The target is a lipocalin family protein from Rhodobacterales: MGATTRFDAERFAGQWQVVARMGAPEDESARLGEAFVFGKPGAGWTVTQTRVSCNGDECSQYQADRPVRQVAPGRIDVDGAMWWVLWVDDGFRTAAIGTPDGSFGWIMDRKGPQGIGADRLAAAKEIMDWAGYDLTRLQTVQGLLESVQ

Our starting binder is a nanobody: QVQLVESGGGLVQAGGSLRLSCAVSGRIYSKFAMGWFRQAPGKEREFVATIDWSGSNTLYADSVKGRFTISRDTAKNMVFLQMNSLKIEDTALYYCAVVVTVAGSWSEDNLLVLYWGQGTQVTVSS

This is the structural model for those sequences.
């Protein structure tokens, strides 16, 4: 069982910041920030992806609007890629996302890596683990921020 | 390596003033907006102020508007927060941050933080 049946596209609107994701880069300073801003559902539904990758102080910034279509509750097609919303909390503040084949997934939160808190992050990780996603491949954004110290 | 080093925190009486400083790594400083955030004990980190890369546009949380001023000095790669008329409620650990606007609009809800400093403590006493 992958996607939640409690998905609500209107409540999903707004900013989500990635706080942990699979496929961590080998370079410790690469890939430091990513956010998704979902628009209102309906015709022309989009999500704006912002990604900033840095290697030391050499940074590149990427932003793209991607079409979104809900194909079933908690299953959304984002620019041809299927995202399963594995879980979203009752307040629609924290969400766990995975691809159907289990090869990728991430946790995202309205308050970002510094605001999510340990208990909430641990709960989201547990959901991903029970859904069959390999947590050994999941890297927190918090850890990357600490490396600049 | 990217470094953000805050200074200027301390103990101050209510009604007093402090000026926080943040020294920022070279090219990262000039590419991005800068901000200040704070975290009081037992609370989530909250937005205080941001200033764009040019220095022309600023944004403040309602709770500090009129009392705090963010500024930047491009020649020194510095960001400042001038805090006047301090209240006990301003007691917090203050973080300098490198920020990016997501989704185009200049609002506190549309900020992605790329880097955080270690923080500097501000304690306001009665």
């Amino acid at each position: 069982m992958g996607a939640t049946t409690r998905f609500d596209a209107e409540r999903f609107a707004g900013q989500w910041q990635v706080v942990a994701r699979m496929g961590a880069p080998e370079d410790e300073s690469a890939r430091l920030g990513e956010a998704f801003v979902f628009g209102k559902p309906g015709a022309g539904w989009t999500v704006t992806q912002t990604r900033v990758s840095c290697n030391g102080d050499e940074c590149s910034q990427y932003q793209a609007d991607r079409p979104v279509r809900q194909v079933a509750p908690g299953r959304i097609d984002v620019d041809g890629a299927m995202w399963w919303v594995l879980w979203v909390d009752d307040g629609f503040r924290t969400a766990a996302i995975g691809t159907p084949d289990g090869s990728f997934g991430w946790i995202m939160d309205r308050k970002g890596p510094q605001g999510i808190g340990a208990d909430r992050l641990a709960a989201a990780k547990e959901i991903m683990d029970w859904a069959g996603y390999d947590l050994t491949r999941l890297q927190t954004v918090q850890g990357l921020l600490e490396s600049v110290q | 390596q990217v470094q953000l080093v805050e200074s200027g925190g301390g103990l101050v009486q209510a009604g007093g003033s402090l000026r926080l400083s943040c020294a920022v790594s070279g090219r990262i400083y000039s590419k991005f907006a800068m901000g200040w955030f704070r975290q009081a004990p037992g609370k989530e980190r909250e937005f205080v102020a941001t200033i764009d890369w040019s220095g022309s546009n600023t944004l403040y949380a309602d709770s500090v508007k009129g009392r705090f001023t963010i500024s930047r000095d491009t020649a020194k790669n510095m960001v400042f927060l001038q805090m006047n008329s301090l209240k006990i409620e301003d007691t917090a650990l203050y973080y300098c941050a490198v920020v990016v606007t997501v989704a185009g609009s200049w609002s506190e809800d549309n900020l992605l933080v790329l880097y955080w400093g270690q923080g500097t403590q501000v304690t306001v006493s009665s």

We number residues sequentially along each chain, with no antibody numbering scheme. The site spans several target strands, including a nonpolar patch around Val52, Cys54 and Cys59, along with the turn at Asp57 and the tail from Leu144 to Gln149. The nanobody approaches mainly through its CDR1 and CDR3 loops. Every structure and binding effect we discuss is computed, and none is measured.

## Variant 1: F32Y+L112G

In the binder's CDR1, Phe32 rests on target Val52 and Cys59, while Leu112 in CDR3 meets target Gln17 and Gly33. The predicted outcome for F32Y+L112G, compared with the start, is a loss. The model cannot place this variant reliably. Burying a hydroxyl or removing a side chain could each be costly, and we keep the starting design.

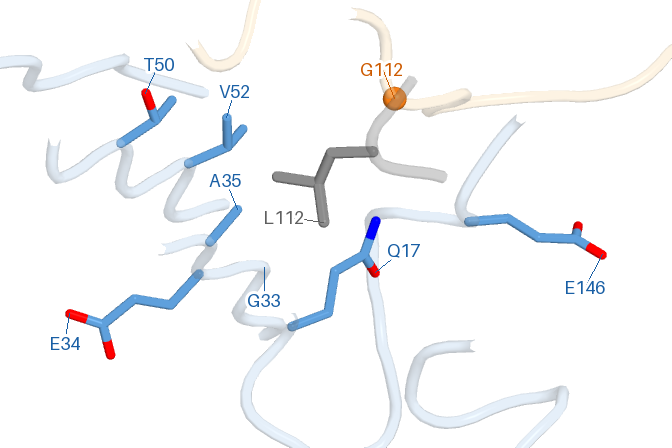
L112G near target Gln17, Gly33 and Val52, with the old side chain gray, the new one orange and target residues blue. Throughout, dashed lines are the polar contacts of just the one model drawn; the discussion ignores those that don't recur across predictions.

## Variant 2: V100L+L112G

Now L112G accompanies a mutation at CDR3's Val100, which touches target Val52 and Gln61. Per the model, the pair probably leaves recognition intact. The pose shifts: Leu100 reaches target Gly33, Glu34, Thr50 and Val52, and the Gly112 backbone hydrogen-bonds to Gln15. The larger Leu100 may make up for the missing side chain. Neither mutation is kept.

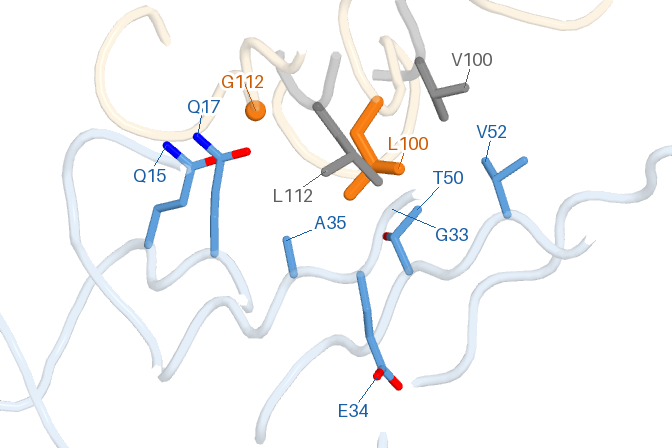
V100L+L112G with target Gln15, Gly33, Thr50 and Val52.

## Variant 3: A103G+L112I

Both positions are in CDR3, where Ala103 touches target Val37 and Leu112 meets Gln17 and Gly33. This variant is predicted to perform better than the start. In a shifted pose, Gly103 only grazes the target, while Ile112 contacts Gln15, Gln17, Leu145 and Glu146. The binder's Phe32 adds target Ser60 and Gln61, and its framework Phe37 reaches Val148. Glycine's flexibility may help the loop settle, though we cannot separate the mutations. Both carry forward into the new best design so far.

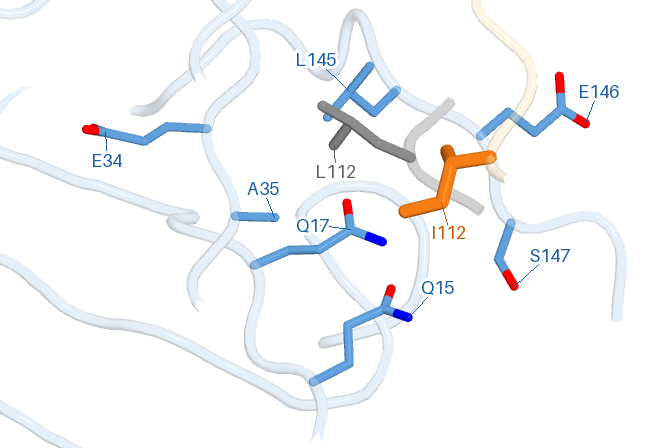
L112I with target Gln15, Gln17, Leu145 and Glu146.

## Variant 4: V100N+I112S

The binder's Val100 now lies against target Val52 and Leu145, and Ile112 bridges Gln15, Gln17 and the tail. After V100N+I112S, modelled binding moves sharply downward from the best design so far. No dependable pose emerges. Position 112 has tolerated glycine once, so a polar asparagine facing nonpolar side chains is a plausible suspect, although serine may contribute.

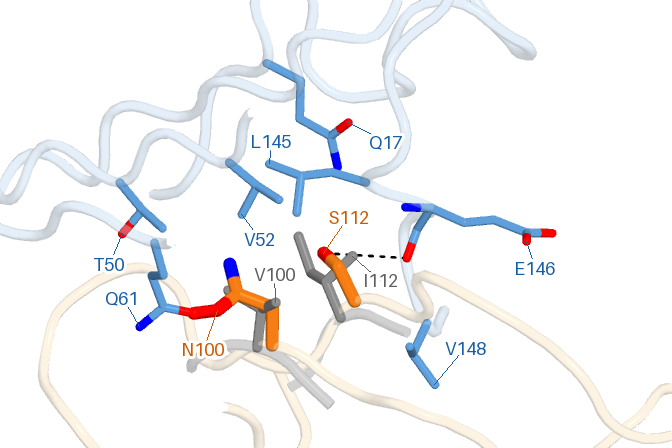
V100N+I112S with target Gln17, Val52 and Leu145.

## Variant 5: I28H+K31P

In CDR1, Ile28 leans on target Cys59, and Lys31 makes a backbone hydrogen bond to Gln61. The predicted affinity of I28H+K31P comes out far behind the best design so far. Its placement is uncertain. Histidine is more polar than isoleucine, and proline restricts the backbone and removes its amide hydrogen, so either could unsettle this loop.

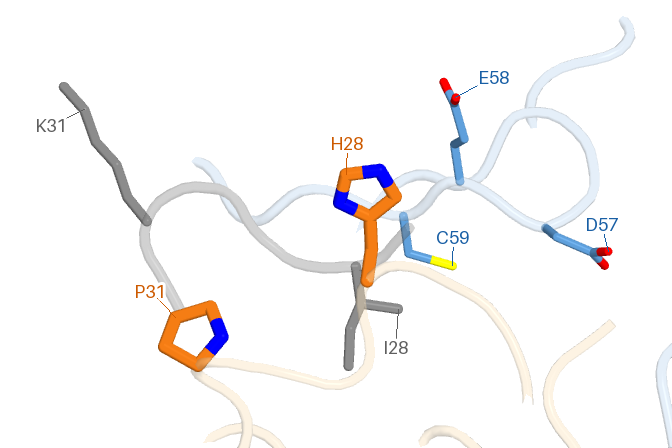
I28H+K31P beside target Asp57, Glu58 and Cys59.

## Variant 6: G26Y+L114G

CDR1's Gly26 brushes target Asp57, while CDR3's Leu114 sits against Val52 and Leu144. The computed outcome, relative to the best design so far, is a large loss. The binder shifts, Tyr26 finds no lasting contact, and Gly114 only skims target Leu145. Removing leucine probably leaves nonpolar surface uncovered, with no compensation from the new tyrosine.

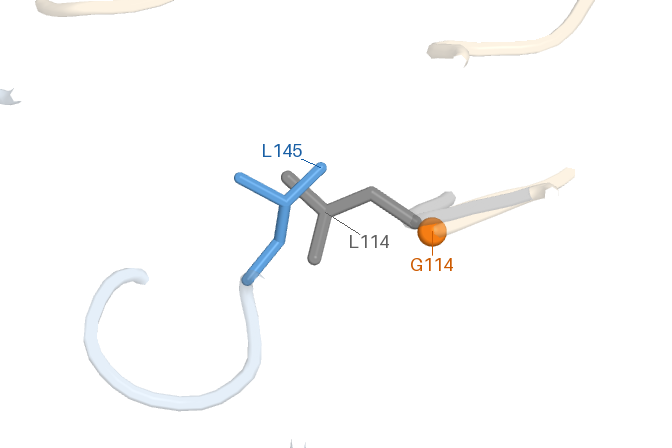
L114G near target Leu145, with the old binder laid onto the new pose.

## Variant 7: I28W+I112L

Here we change the binder's Ile28, against target Cys59, and Ile112, against Gln15, Gln17, Leu145 and Glu146. Per the model, this probably impairs recognition relative to the best design so far. The pose moves, Trp28 makes only glancing contacts, and Leu112 retains just Gln17. Binder Arg27 and Phe32 also lose contacts, suggesting that the bulky tryptophan may displace CDR1.

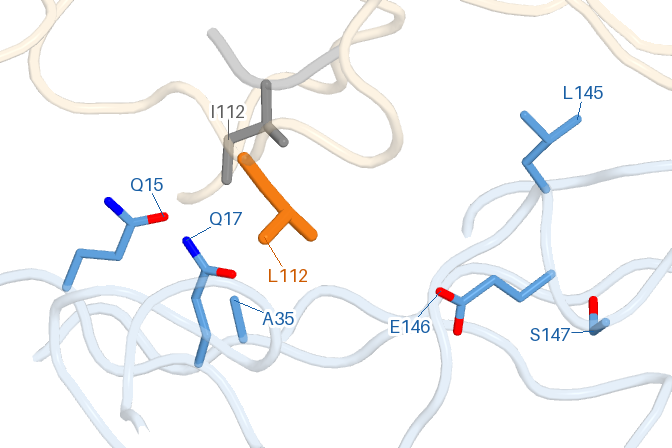
I112L with target Gln15, Gln17, Leu145 and Glu146.

## Variant 8: I28E+L111A

The binder's Ile28 covers target Cys59, whereas Leu111 in CDR3 hardly reaches Val148. I28E+L111A is predicted to perform far worse than the best design so far. The model settles on no trustworthy pose. Glutamate would bring negative charge close to target Asp57 and Glu58, a likely penalty, though Leu111 might also support its own loop.

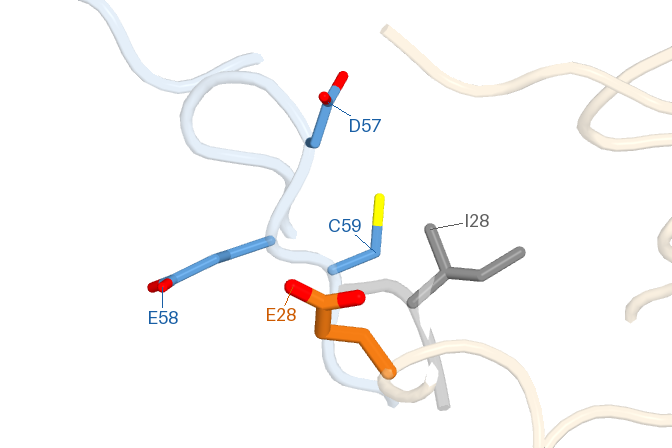
I28E beside target Asp57, Glu58 and Cys59.

## Variant 9: F32Y+L114Y

The binder's Phe32 spans target Val52, Cys59, Ser60 and Gln61, and Leu114 touches Val52 and Leu144. With tyrosine at both positions, predicted binding falls steeply from the best design so far. We get no reliable arrangement. Two larger side chains with polar tips may be too much for the surface around Val52.

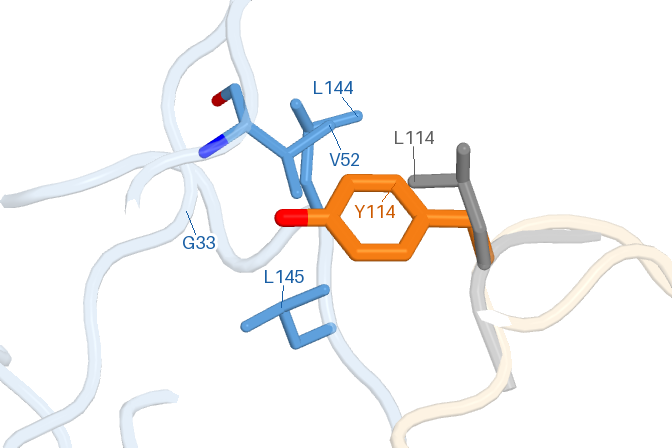
L114Y with target Val52, Leu144 and Leu145, the variant laid onto the earlier design's pose.

## Variant 10: F32K+Y115T

This pair replaces two binder rings that share target Cys59: Phe32, which also covers Val52, Ser60 and Gln61, and CDR3's Tyr115. The modelled affinity comes out well behind the best design so far. The complex is poorly defined. A charged lysine and a small threonine probably cannot replace the broad nonpolar faces of those rings.

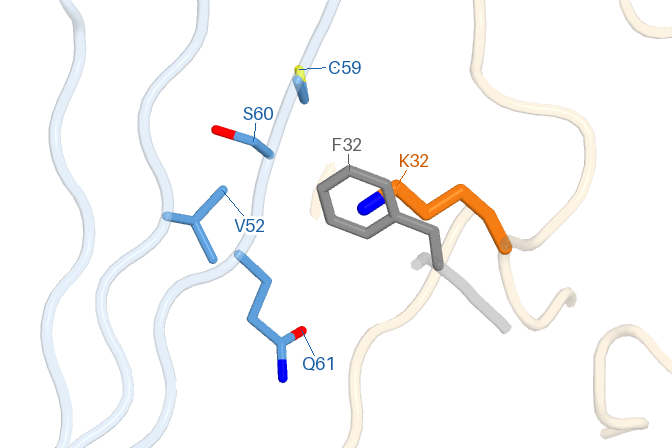
F32K with target Val52, Cys59, Ser60 and Gln61.

## Variant 11: V100L+D109A

Within CDR3, Val100 contacts target Val52 and Leu145, and Asp109 lightly touches Gln15. Against the best design so far, the predicted outcome is a loss. Leu100 keeps Val52 but trades Leu145 for Thr50, while Ala109 stays marginal. Losing that link to the tail may matter in this pose, though an effect of removing the aspartate remains possible.

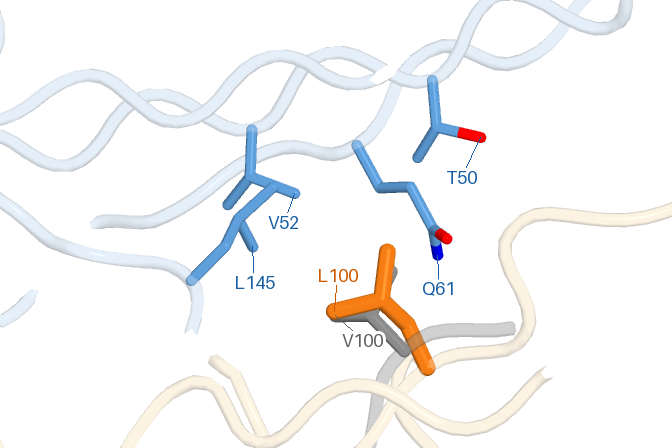
V100L with target Thr50, Val52 and Leu145.

## Variant 12: I28V+V102I

The binder's Ile28 touches target Cys59. CDR3's Val102 nestles among Ala35, Val37 and Thr50, with a backbone hydrogen bond to Thr50. Per the model, I28V+V102I probably weakens recognition compared with the best design so far. The shorter Val28 scarcely reaches Cys59, and Ile102 adds Gln15 but loses the hydrogen bond. Both spots may be sensitive to a single carbon.

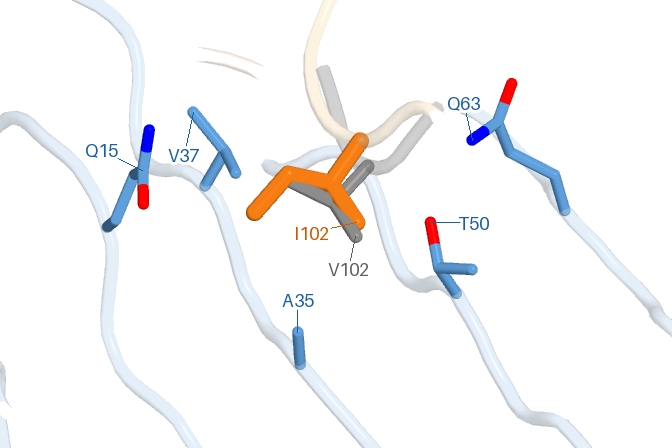
V102I with target Gln15, Ala35, Val37 and Thr50.

## Variant 13: V102L+V113P

We return to the binder's Val102, on target Ala35, Val37 and Thr50, and also change Val113, whose backbone pairs with that of target Glu146. This variant is expected to perform on par with the best design so far. Leu102 keeps only Val37, and the Pro113 backbone bonds to Gln17 instead. The shifted pose gains other contacts that may offset these losses. Neither mutation is kept.

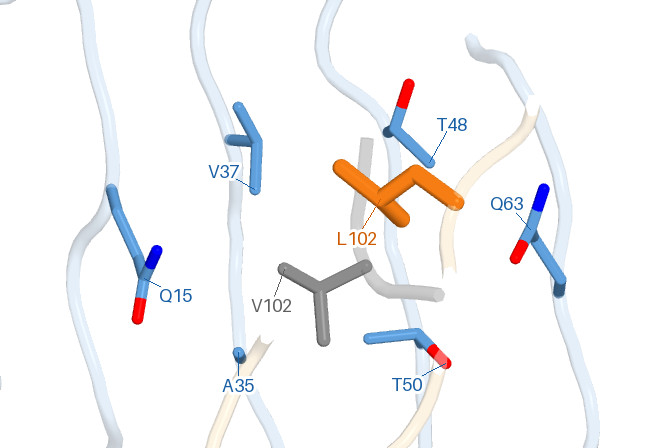
V102L with target Ala35, Val37 and Thr50.

## Variant 14: W106Y+I112L

CDR3's Trp106 has no persistent target contact, while Ile112 meets Gln15, Gln17, Leu145 and Glu146. Modelled binding moves strongly upward from the best design so far. Leu112 contacts target Gln17, Leu145 and Ser147, binder Leu114 extends its reach to Cys59 and Leu145, and the binder's Gln1 backbone bonds to Asp57.

Tyr106 still has no stable contact, so any contribution is presumably indirect, perhaps through loop shape. Since I112L also appeared in a losing pair, we cannot credit it alone. Both mutations carry forward into the new best design so far.

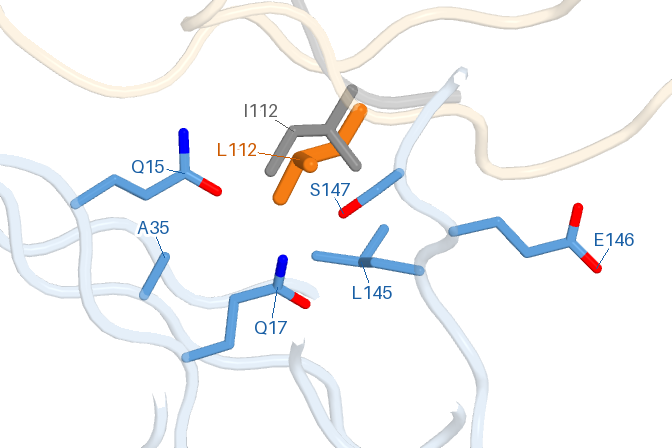
I112L with target Gln17, Leu145 and Ser147.

## Variant 15: G103A+L114I

The binder's Gly103 skims target Val37, Thr48 and Gln63, and Leu114 now touches Val52, Cys54, Cys59, Leu144 and Leu145. The predicted affinity of G103A+L114I trails the best design so far. The pose shifts, and Ala103 regains Val37, but Ile114 holds only Val52. Isoleucine branches closer to the backbone, which may keep it from filling leucine's space.

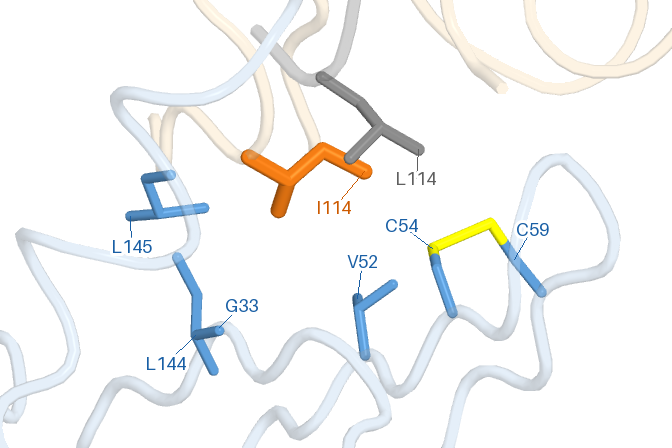
L114I with target Val52, Cys54, Cys59, Leu144 and Leu145.

## Variant 16: D109L+L114D

The binder's Asp109 makes a backbone hydrogen bond to target Gln15, and Leu114 sits between the Val52 patch and the tail. Compared with the best design so far, the computed outcome is a large loss. Leu109 just brushes Gln15, Asp114 retains only Leu144, and binder Arg27 loses its salt bridge to Glu58. Burying a carboxylate among nonpolar residues is probably expensive.

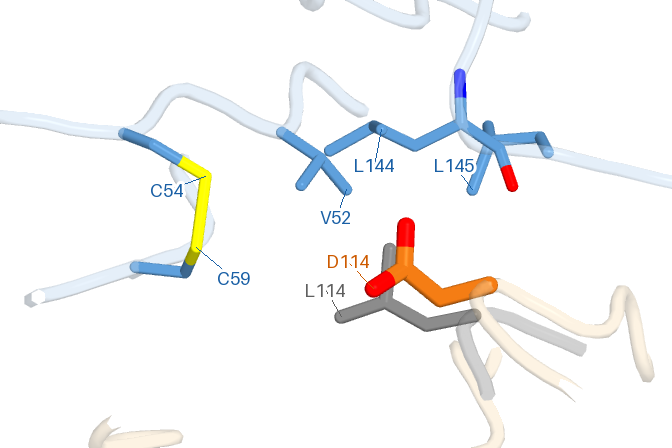
L114D with target Val52, Cys54, Cys59, Leu144 and Leu145.

## Variant 17: V113A+L114Y

The binder's Val113 pairs with the backbone of target Glu146, next to Leu114 on the nonpolar patch. Per the model, V113A+L114Y probably impairs recognition severely relative to the best design so far. Ala113 loses steady contact, Tyr114 touches only Val52, and binder Val100 loses Val52 and Leu145. The larger ring may disrupt how CDR3 meets the tail.

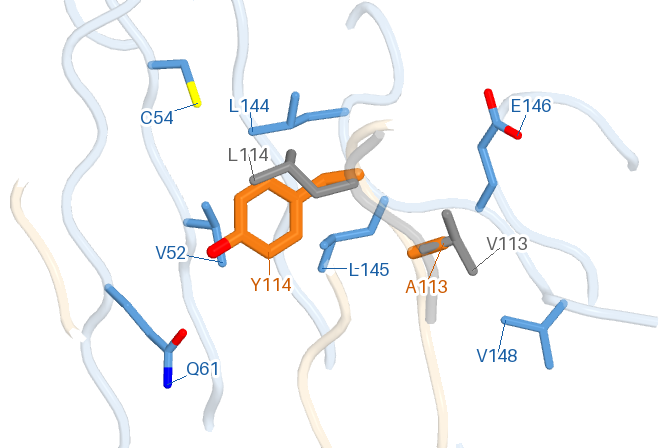
V113A+L114Y with target Val52, Leu144, Leu145 and Glu146.

## What this target wants

The overall best design is variant 14: QVQLVESGGGLVQAGGSLRLSCAVSGRIYSKFAMGWFRQAPGKEREFVATIDWSGSNTLYADSVKGRFTISRDTAKNMVFLQMNSLKIEDTALYYCAVVVTVGGSYSEDNLLVLYWGQGTQVTVSS

It differs from the start only by A103G+W106Y, because position 112 has returned to leucine. It is predicted to bind far better, with a confidently modelled interface.

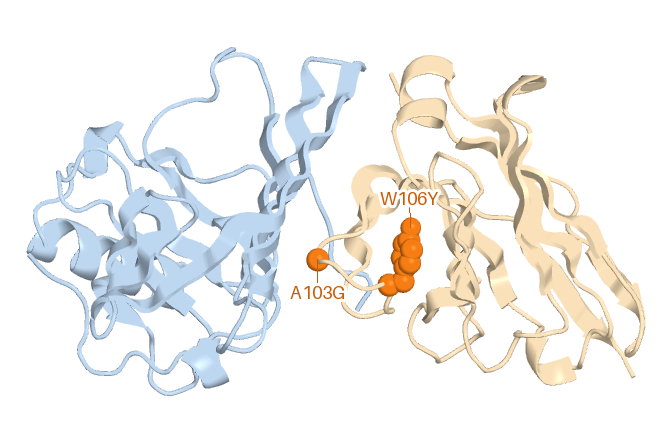
The final complex, with the target pale blue, the binder pale orange and side chains that differ from the start as orange spheres.

Every variant carries two mutations, so our lessons about single positions are inferences. The predictions favor nonpolar side chains of the right shape around target Val52 and Cys59: the binder's Ile28, Phe32, Val100 and Leu114, with Tyr115 alongside. Every variant that replaces Ile28, Phe32 or Leu114 fares worse in the model.

Around that core, they favor a compact valine at binder position 102 against target Ala35, Val37 and Thr50, and leucine or isoleucine at 112 between Gln17 and the tail. They also favor Gly103 and Tyr106 together, although direct contacts do not explain why.

Polar contacts line the edges. Binder Arg27 forms a salt bridge with target Glu58, and backbone hydrogen bonds link binder Lys31 to Gln61, Asp109 to Gln15 and Val113 to Glu146. The predictions favor preserving this rim, while avoiding charged or polar groups in the core, negative charge near target Asp57 and Glu58, and bulky rings at binder positions 28 and 114.